Substitutions in a minibinder for an Fe/B12 periplasmic-binding domain-containing protein

The target, an Fe/B12 periplasmic-binding domain-containing protein or one domain of it: MGYGLPALGQGRSGQRTSKGIPDAPPQNDAYGTMAASGGDRVRGDARRRALAGCGSDSDASDKAAGTGSTAAAGAFPVTVEHAFGSTTVDKAPERVVTVGYTDDQTVLAFGVKPVGMTDQYPNPTGQSPDINTQWPWVKDKWGDTKPEVIMKNGDAGPNYEKIAALRPDLIIAVYSEIDRAGYDKLSRIAPTVGRTKAEKELFSAPWQDNALHIAKALGRAEDGAKMVEDIEGKLETAKKDHPEFAGQSAVALSWYENSVAPFTSTDVRGRLLSGIGFTYQTKIDDIAGGSFYTKLSPSASTSSTSTTSSSSTTRRTPRR

The starting design, a 64-residue minibinder: MPVFVISYRDSGDSDDRNPIRLTEEEERQLEDLLDELFGDDPGSRVRVIEVDRNGNVKTLEYTI

Backbone model:
Amino acid sequence: MGYGLPALGQGRSGQRTSKGIPDAPPQNDAYGTMAASGGDRVRGDARRRALAGCGSDSDASDKAAGTGSTAAAGAFPVTVEHAFGSTTVDKAPERVVTVGYTDDQTVLAFGVKPVGMTDQYPNPTGQSPDINTQWPWVKDKWGDTKPEVIMKNGDAGPNYEKIAALRPDLIIAVYSEIDRAGYDKLSRIAPTVGRTKAEKELFSAPWQDNALHIAKALGRAEDGAKMVEDIEGKLETAKKDHPEFAGQSAVALSWYENSVAPFTSTDVRGRLLSGIGFTYQTKIDDIAGGSFYTKLSPSASTSSTSTTSSSSTTRRTPRR
Amino acid sequence: MPVFVISYRDSGDSDDRNPIRLTEEEERQLEDLLDELFGDDPGSRVRVIEVDRNGNVKTLEYTI
């Protein structure tokens, strides 16, 4: 009997969340490019920091000191509070699995290559398989390494058997929709860090909070603070260099189930556009009702912002 | 007032002769969305930045 697949019980939840998840990485040059091209220095320890500060020419010379990056001395044990409780990481993790979308890029920015990751852009209908290791801002950091795909966007949840087979010593599920049951399953495999406690709506935490949260779990809190400061500096520079953005409205959207799906102002894409000076459209926040996106078809008098019979009410906003 | 739209797409199978573009239904939905969100400012120019799963970027110009 093939009913074992239904016994997993998770196929349906992935379906309902398929476009609640960012369809693109928070690719930002500030975040991903920095990780891919120059982030090696942020993974140093106190000793390397003193050396890097002294007049050596280059940043290229720092690569020798950063052969595989290490957490700061004395950083462990570290206890991380998160939405599902408290997780203690006893020592520098060596085998990290990243469940959250883009958590892989954040962990990679701190010099740790995940052994397993979520494939945010699976190609279910496509001509070529994609894996998020090929983005220009990360591919050099990955090199020839090929992590296992432990979840594809749209799956009901992580492949727990595959994760267990990887023998992780830390699981990161920060930019993630896992629930208590998923957290409990992951925690039986390895110490697991869930999303921040302050995150009230899924996927709504500031990217700074998520970066610092992951950095803490890796024993790299100081490197995390420096990364956030550097990225915020670049965003502020972009804002100052482009005063014309302040006169422009912005919205970010994706396409989901044949419908346009704009993101809210608290989604990472909305936060980044505001951060560089655009005025982000906030009418979507009211329509989304606490979600980080909505499906919207207002002028057609049919709505797909929710499923099922509650959508029998046609919504239309006529122009005056 | 100019409107800036970033649009993300899960397809990467455009080619050089037919780059990323909206279908007729997608154009209609985008127009309806822009009308809902920005309709108090008719005639606004819209720059749509389409990003596909492979990181390819296309800019579309549009008027509400």

The binder's first strand pairs with the target's strand at S249, V251 and L253, while its helix lies across target W255, V260, P262 and I284. Nothing here is measured in a laboratory: structures and outcomes alike are computed. Each round modifies the running best, and substitution positions always refer to the binder.

Round 1. With I to V at position 6 and E to R at position 36, predicted binding is improved. On the strand, V6 keeps its backbone hydrogen bonds and its contact with target L273, and adds A252. The smaller side chain may seat better, though the pose also shifts. On the helix, R36 retains a backbone hydrogen bond to target K283. Both substitutions carry forward.

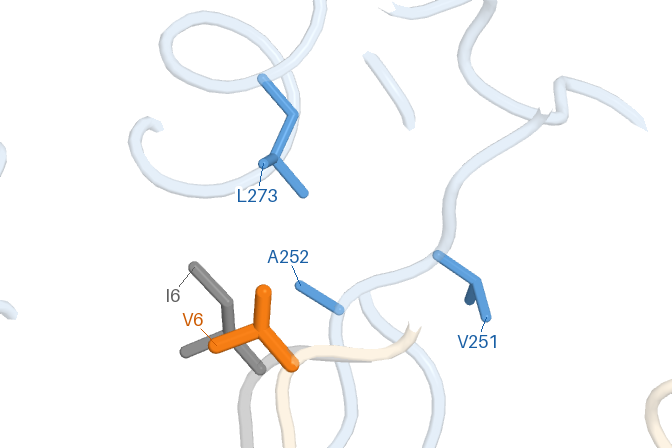
I to V at position 6 beside target V251, A252 and L273, with the old side chain gray, the new orange and the target blue. Here and below, any dashes link polar atoms that lie close in one sampled model; only those that persist from model to model count as bonds in the text.

Round 2. Changing R to A at position 36 and L to Y at position 37 is expected to reduce affinity greatly. A36 loses the hydrogen bond to target K283. Y37 reaches target I287 and L296 but leaves V251, while binder Q29 loses its packing against target W255. The larger ring may displace the helix. Neither substitution is kept.

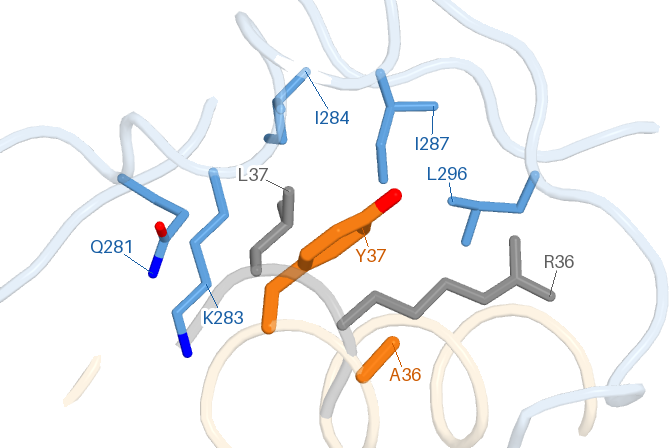
The substitutions at positions 36 and 37 near target Q281, K283, I284, I287 and L296, with the old binder overlaid on the new pose.

Round 3. Together, L to M at position 22 and G to R at position 39 are predicted to be harmful. Both lie in loops. M22 rests on target W255, which leucine only grazed, and position 39 makes no lasting contact either way. Losing glycine's flexibility might strain the helix's end. The running best stands.

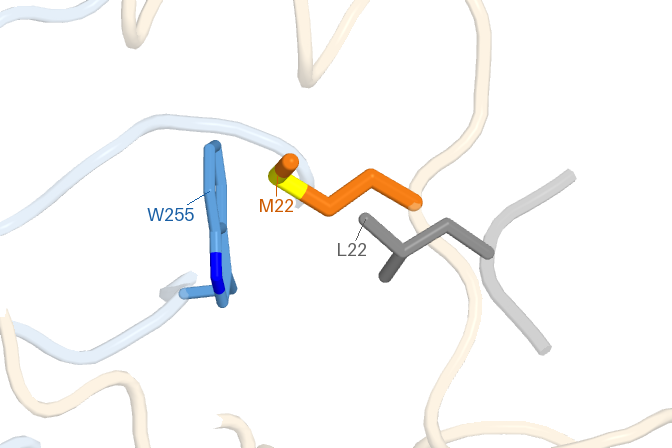
L to M at position 22 beside target W255.

Round 4. R to I at position 21 and D to P at position 40 reduce predicted binding. Loop position 21 stays clear of the target, while P40 forfeits aspartate's hydrogen bond to target T308. That loss, or proline's rigid backbone, could be responsible. Both are dropped.

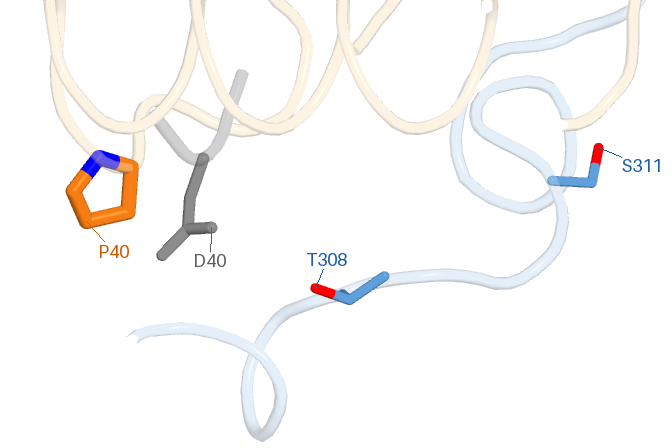
D to P at position 40 near target T308 and S311.

Round 5. Substituting E to R at position 26 and R to M at position 36 is expected to reduce affinity. Helix position 26 still meets target W255, and M36 trades the K283 hydrogen bond for hydrophobic contact with target I287 and L296. Binder P2 and S7 lose their hydrogen bonds, suggesting that the shifted pose loosens the strand. The pair is discarded.

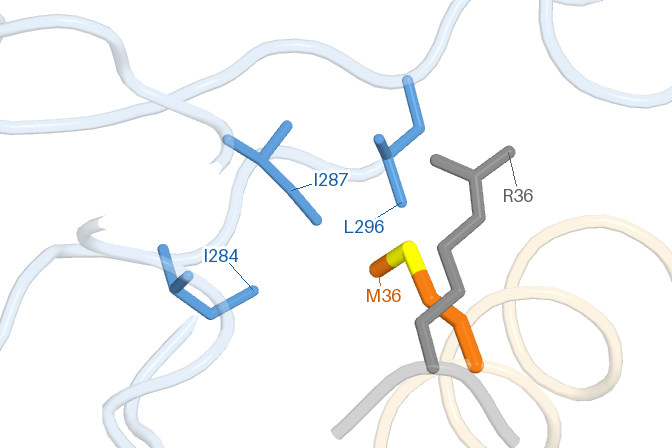
R to M at position 36 near target I284, I287 and L296, with the old binder superimposed on the new pose.

Round 6. M to V at position 1 and P to D at position 2 are expected to enhance affinity. At this flexible terminus, V1 takes over proline's contact with target Q248, and D2 preserves backbone bonding to target S249. Unlike proline, aspartate has a backbone NH, which may favor strand pairing. Binder R28 also gains a hydrogen bond to the backbone of target P298. This becomes the running best.

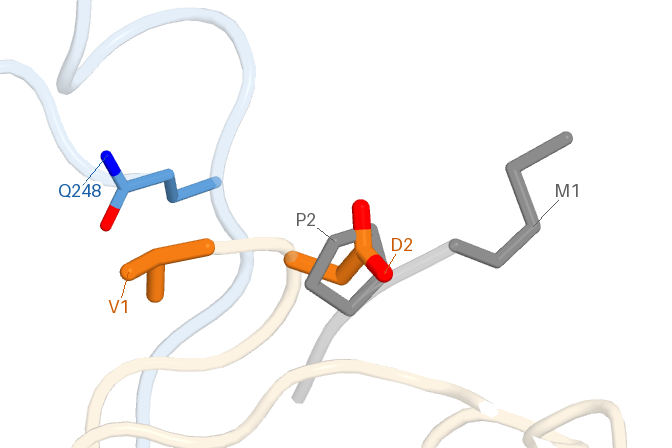
The substitutions at positions 1 and 2 beside target Q248.

Round 7. After S to D at position 7 and E to D at position 25, predicted binding is sharply reduced. D7 still hydrogen-bonds to target W255 but now presses against L253, and a charge beside these nonpolar groups is probably costly. Helix position 25 remains peripheral, while binder V1 loses target Q248. Neither change is retained.

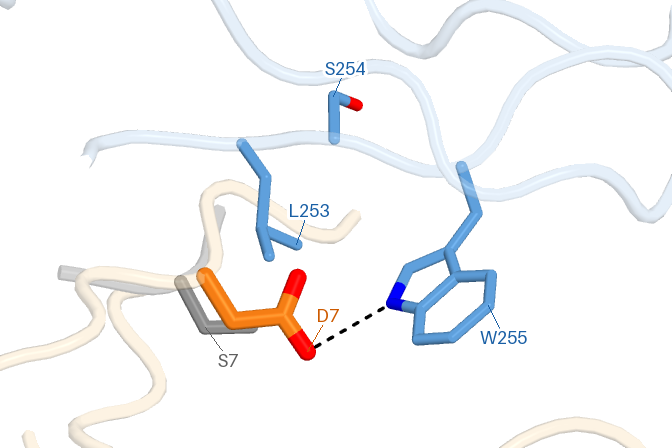
S to D at position 7 beside target L253, S254 and W255.

Round 8. V to N at position 5 with E to T at position 26 is predicted to be very harmful. The binder adopts a different pose, with N5 leaving target V251 for W255 while still touching L253. A polar amide plausibly suits this hydrophobic strand surface less than valine does. T26 adds a hydrogen bond to the backbone of target N258, without rescuing the design. The running best remains.

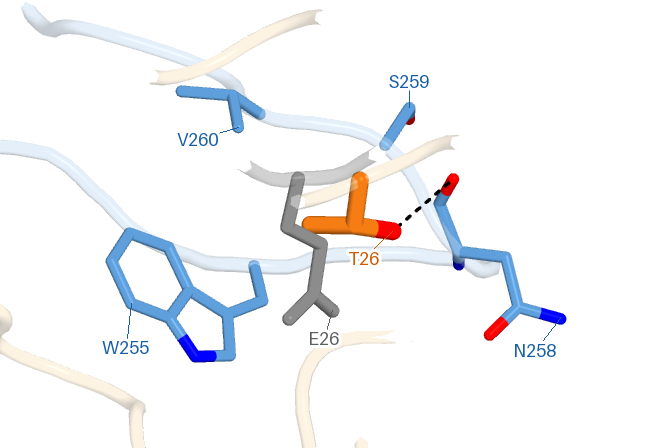
E to T at position 26 near target W255, N258, S259 and V260, with the old binder laid over the new pose.

Round 9. Y to F at position 8 and G to A at position 12 leave predicted binding essentially unchanged. F8 gives up target F263 but keeps the backbone bond to L253 and the contact with R269, so the tyrosine hydroxyl appears dispensable. Loop position 12 has no steady partner before or after. Neither is adopted.

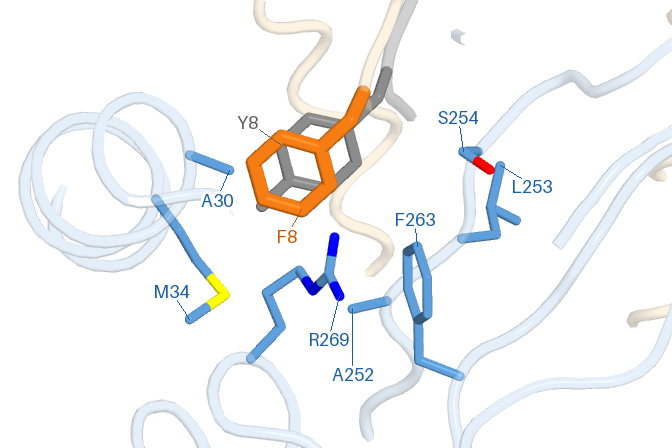
Y to F at position 8 near target L253, F263 and R269.

Round 10. Y to F at position 8, now with V to I at position 51, is predicted to be harmless. F8 again holds target L253 and R269. On the second strand, position 51 loses only a glancing contact with target T33, which probably matters little. The running best is retained.

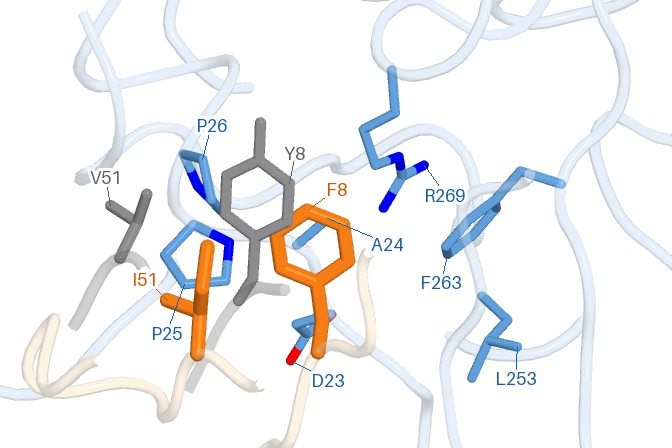
The substitutions at positions 8 and 51, with target P26, L253, F263 and R269.

Round 11. Predicted binding is about the same with L to Y at position 22 and R to K at position 36. Y22 leans on target W255, as methionine did, again without evident benefit. K36 preserves the positive charge and forms a backbone hydrogen bond to target K283, which R36 only brushes in the running best. Neither carries forward.

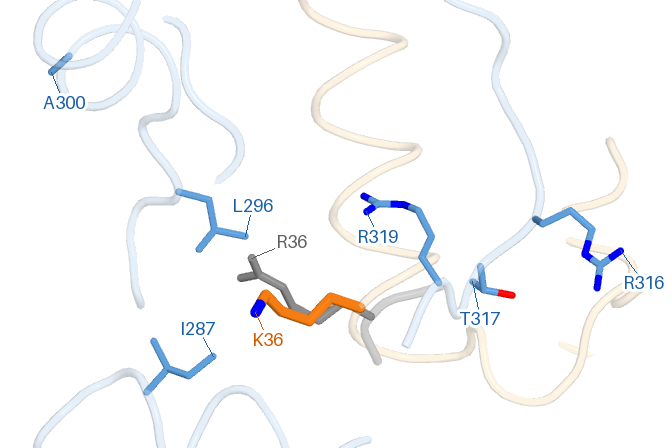
R to K at position 36 near target I287, L296 and A300.

Round 12. R to F at position 36 and F to V at position 38 are expected to reduce affinity. F36 gains packing against target K283, I284 and I287, but V38 withdraws from S249 and A250 and scarcely reaches Q281. Removing the ring at the helix's end may leave a gap that the new contacts cannot offset. Both are set aside.

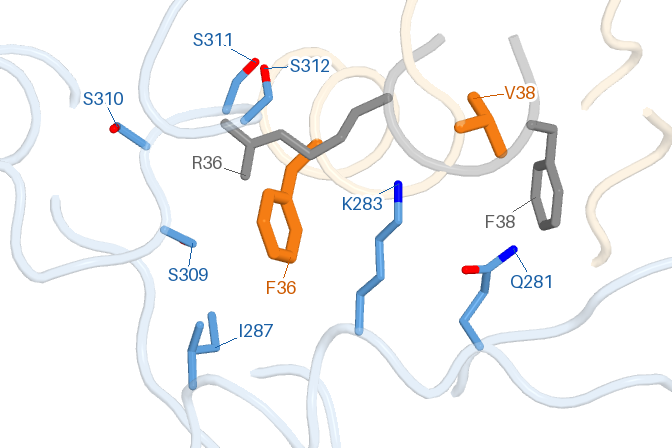
The substitutions at positions 36 and 38 near target Q281, K283 and I287.

Round 13. V to I at position 3 and Y to F at position 8 are predicted to be helpful. I3, like valine, only skims target S249, while F8 keeps target L253 and R269 but sheds M34 and F263. These contacts do not explain the gain. Rounds 9 and 10 hint that I3 matters, perhaps through its strand preference, but it is never tested alone. Both join the running best.

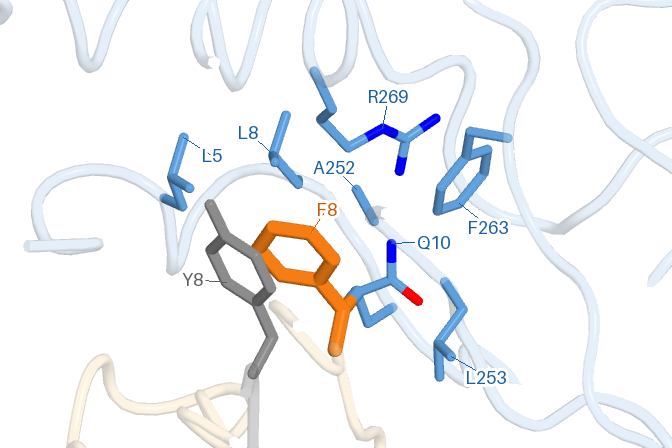
Y to F at position 8 near target A252, L253, F263 and R269.

Round 14. With F to L at position 4 and R to D at position 53, predicted binding is effectively unchanged. L4 loses target L273 but retains F278 and its backbone bonds, so an aliphatic side chain seems adequate. In its loop, D53 largely relinquishes target Y121. The running best stays.

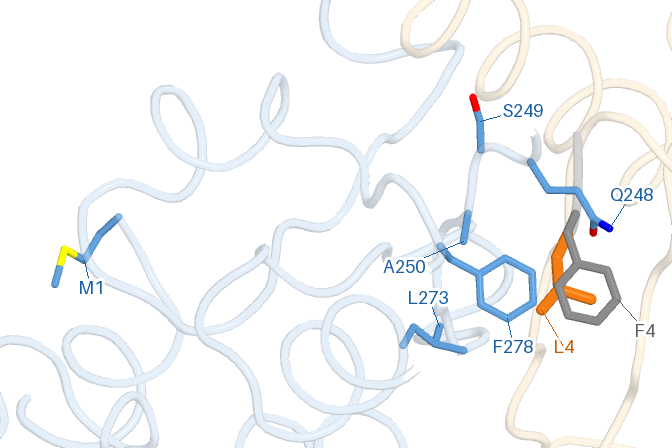
F to L at position 4 near target S249, L273 and F278.

Round 15. The pairing of F to M at position 8 and D to L at position 52 is predicted to be harmful. M8 adds contacts with target A252, S254 and F263, but binder S7 stops packing against target L253. A flexible chain may brace the strand less well than a ring. Alternatively, L52, which like aspartate has no steady target contact, may disturb the binder's second strand. Neither is kept.

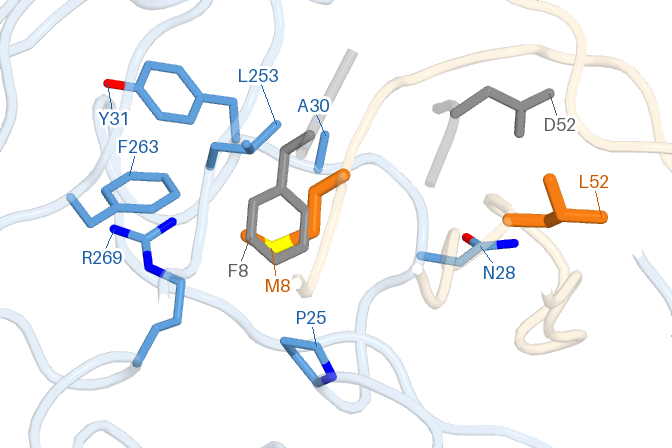
The substitutions at positions 8 and 52, with target L253, F263 and R269.

Round 16. F to Y at position 8 and R to V at position 53 make little difference to predicted binding. Y8 reproduces phenylalanine's contacts, suggesting that either ring serves. V53 exchanges target Y121 for P124 and W135. The running best is left as it is.

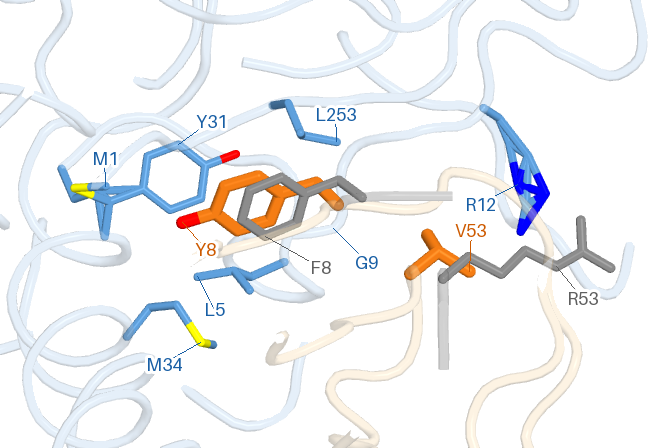
The substitutions at positions 8 and 53, with target Y31, M34 and L253.

The overall best is the round 13 design, which carries the substitutions of rounds 1, 6 and 13. Its modelled interface is confident, and its predicted binding is greatly improved over the start.

The final sequence: VDIFVVSFRDSGDSDDRNPIRLTEEEERQLEDLLDRLFGDDPGSRVRVIEVDRNGNVKTLEYTI

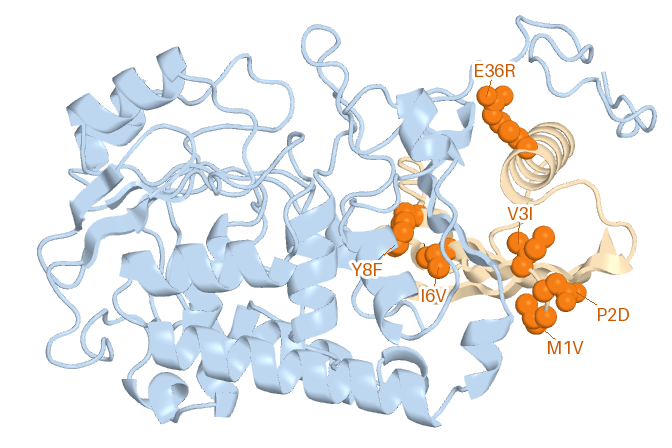
The final complex, with the target pale blue, the binder pale orange and the substituted side chains as orange spheres.

Because substitutions come in pairs, individual preferences remain inferences. The predictions favor a binder strand whose positions 2, 4, 6 and 8 pair with the backbone of target S249, V251 and L253. They favor hydrophobic side chains along it: F or L at 4 against target F278, and V at 5 and 6 against target V251, L253, A252 and L273. Position 7 suits a small, neutral partner for target W255, and position 8 an aromatic ring beside target R269. The best design begins with V1, D2 and I3.

On the helix, the predictions favor retaining Q29 and L33 against target W255, V260 and P262, with L37 and F38 covering target V251 and Q281. R or K suits position 36, while position 53 tolerates varied chemistry. They argue against a polar residue at 5, a negative charge at 7, a bulkier residue at 37, a smaller one at 38, and replacing G39 or D40. Extra contacts alone do not reliably improve predicted binding to this target.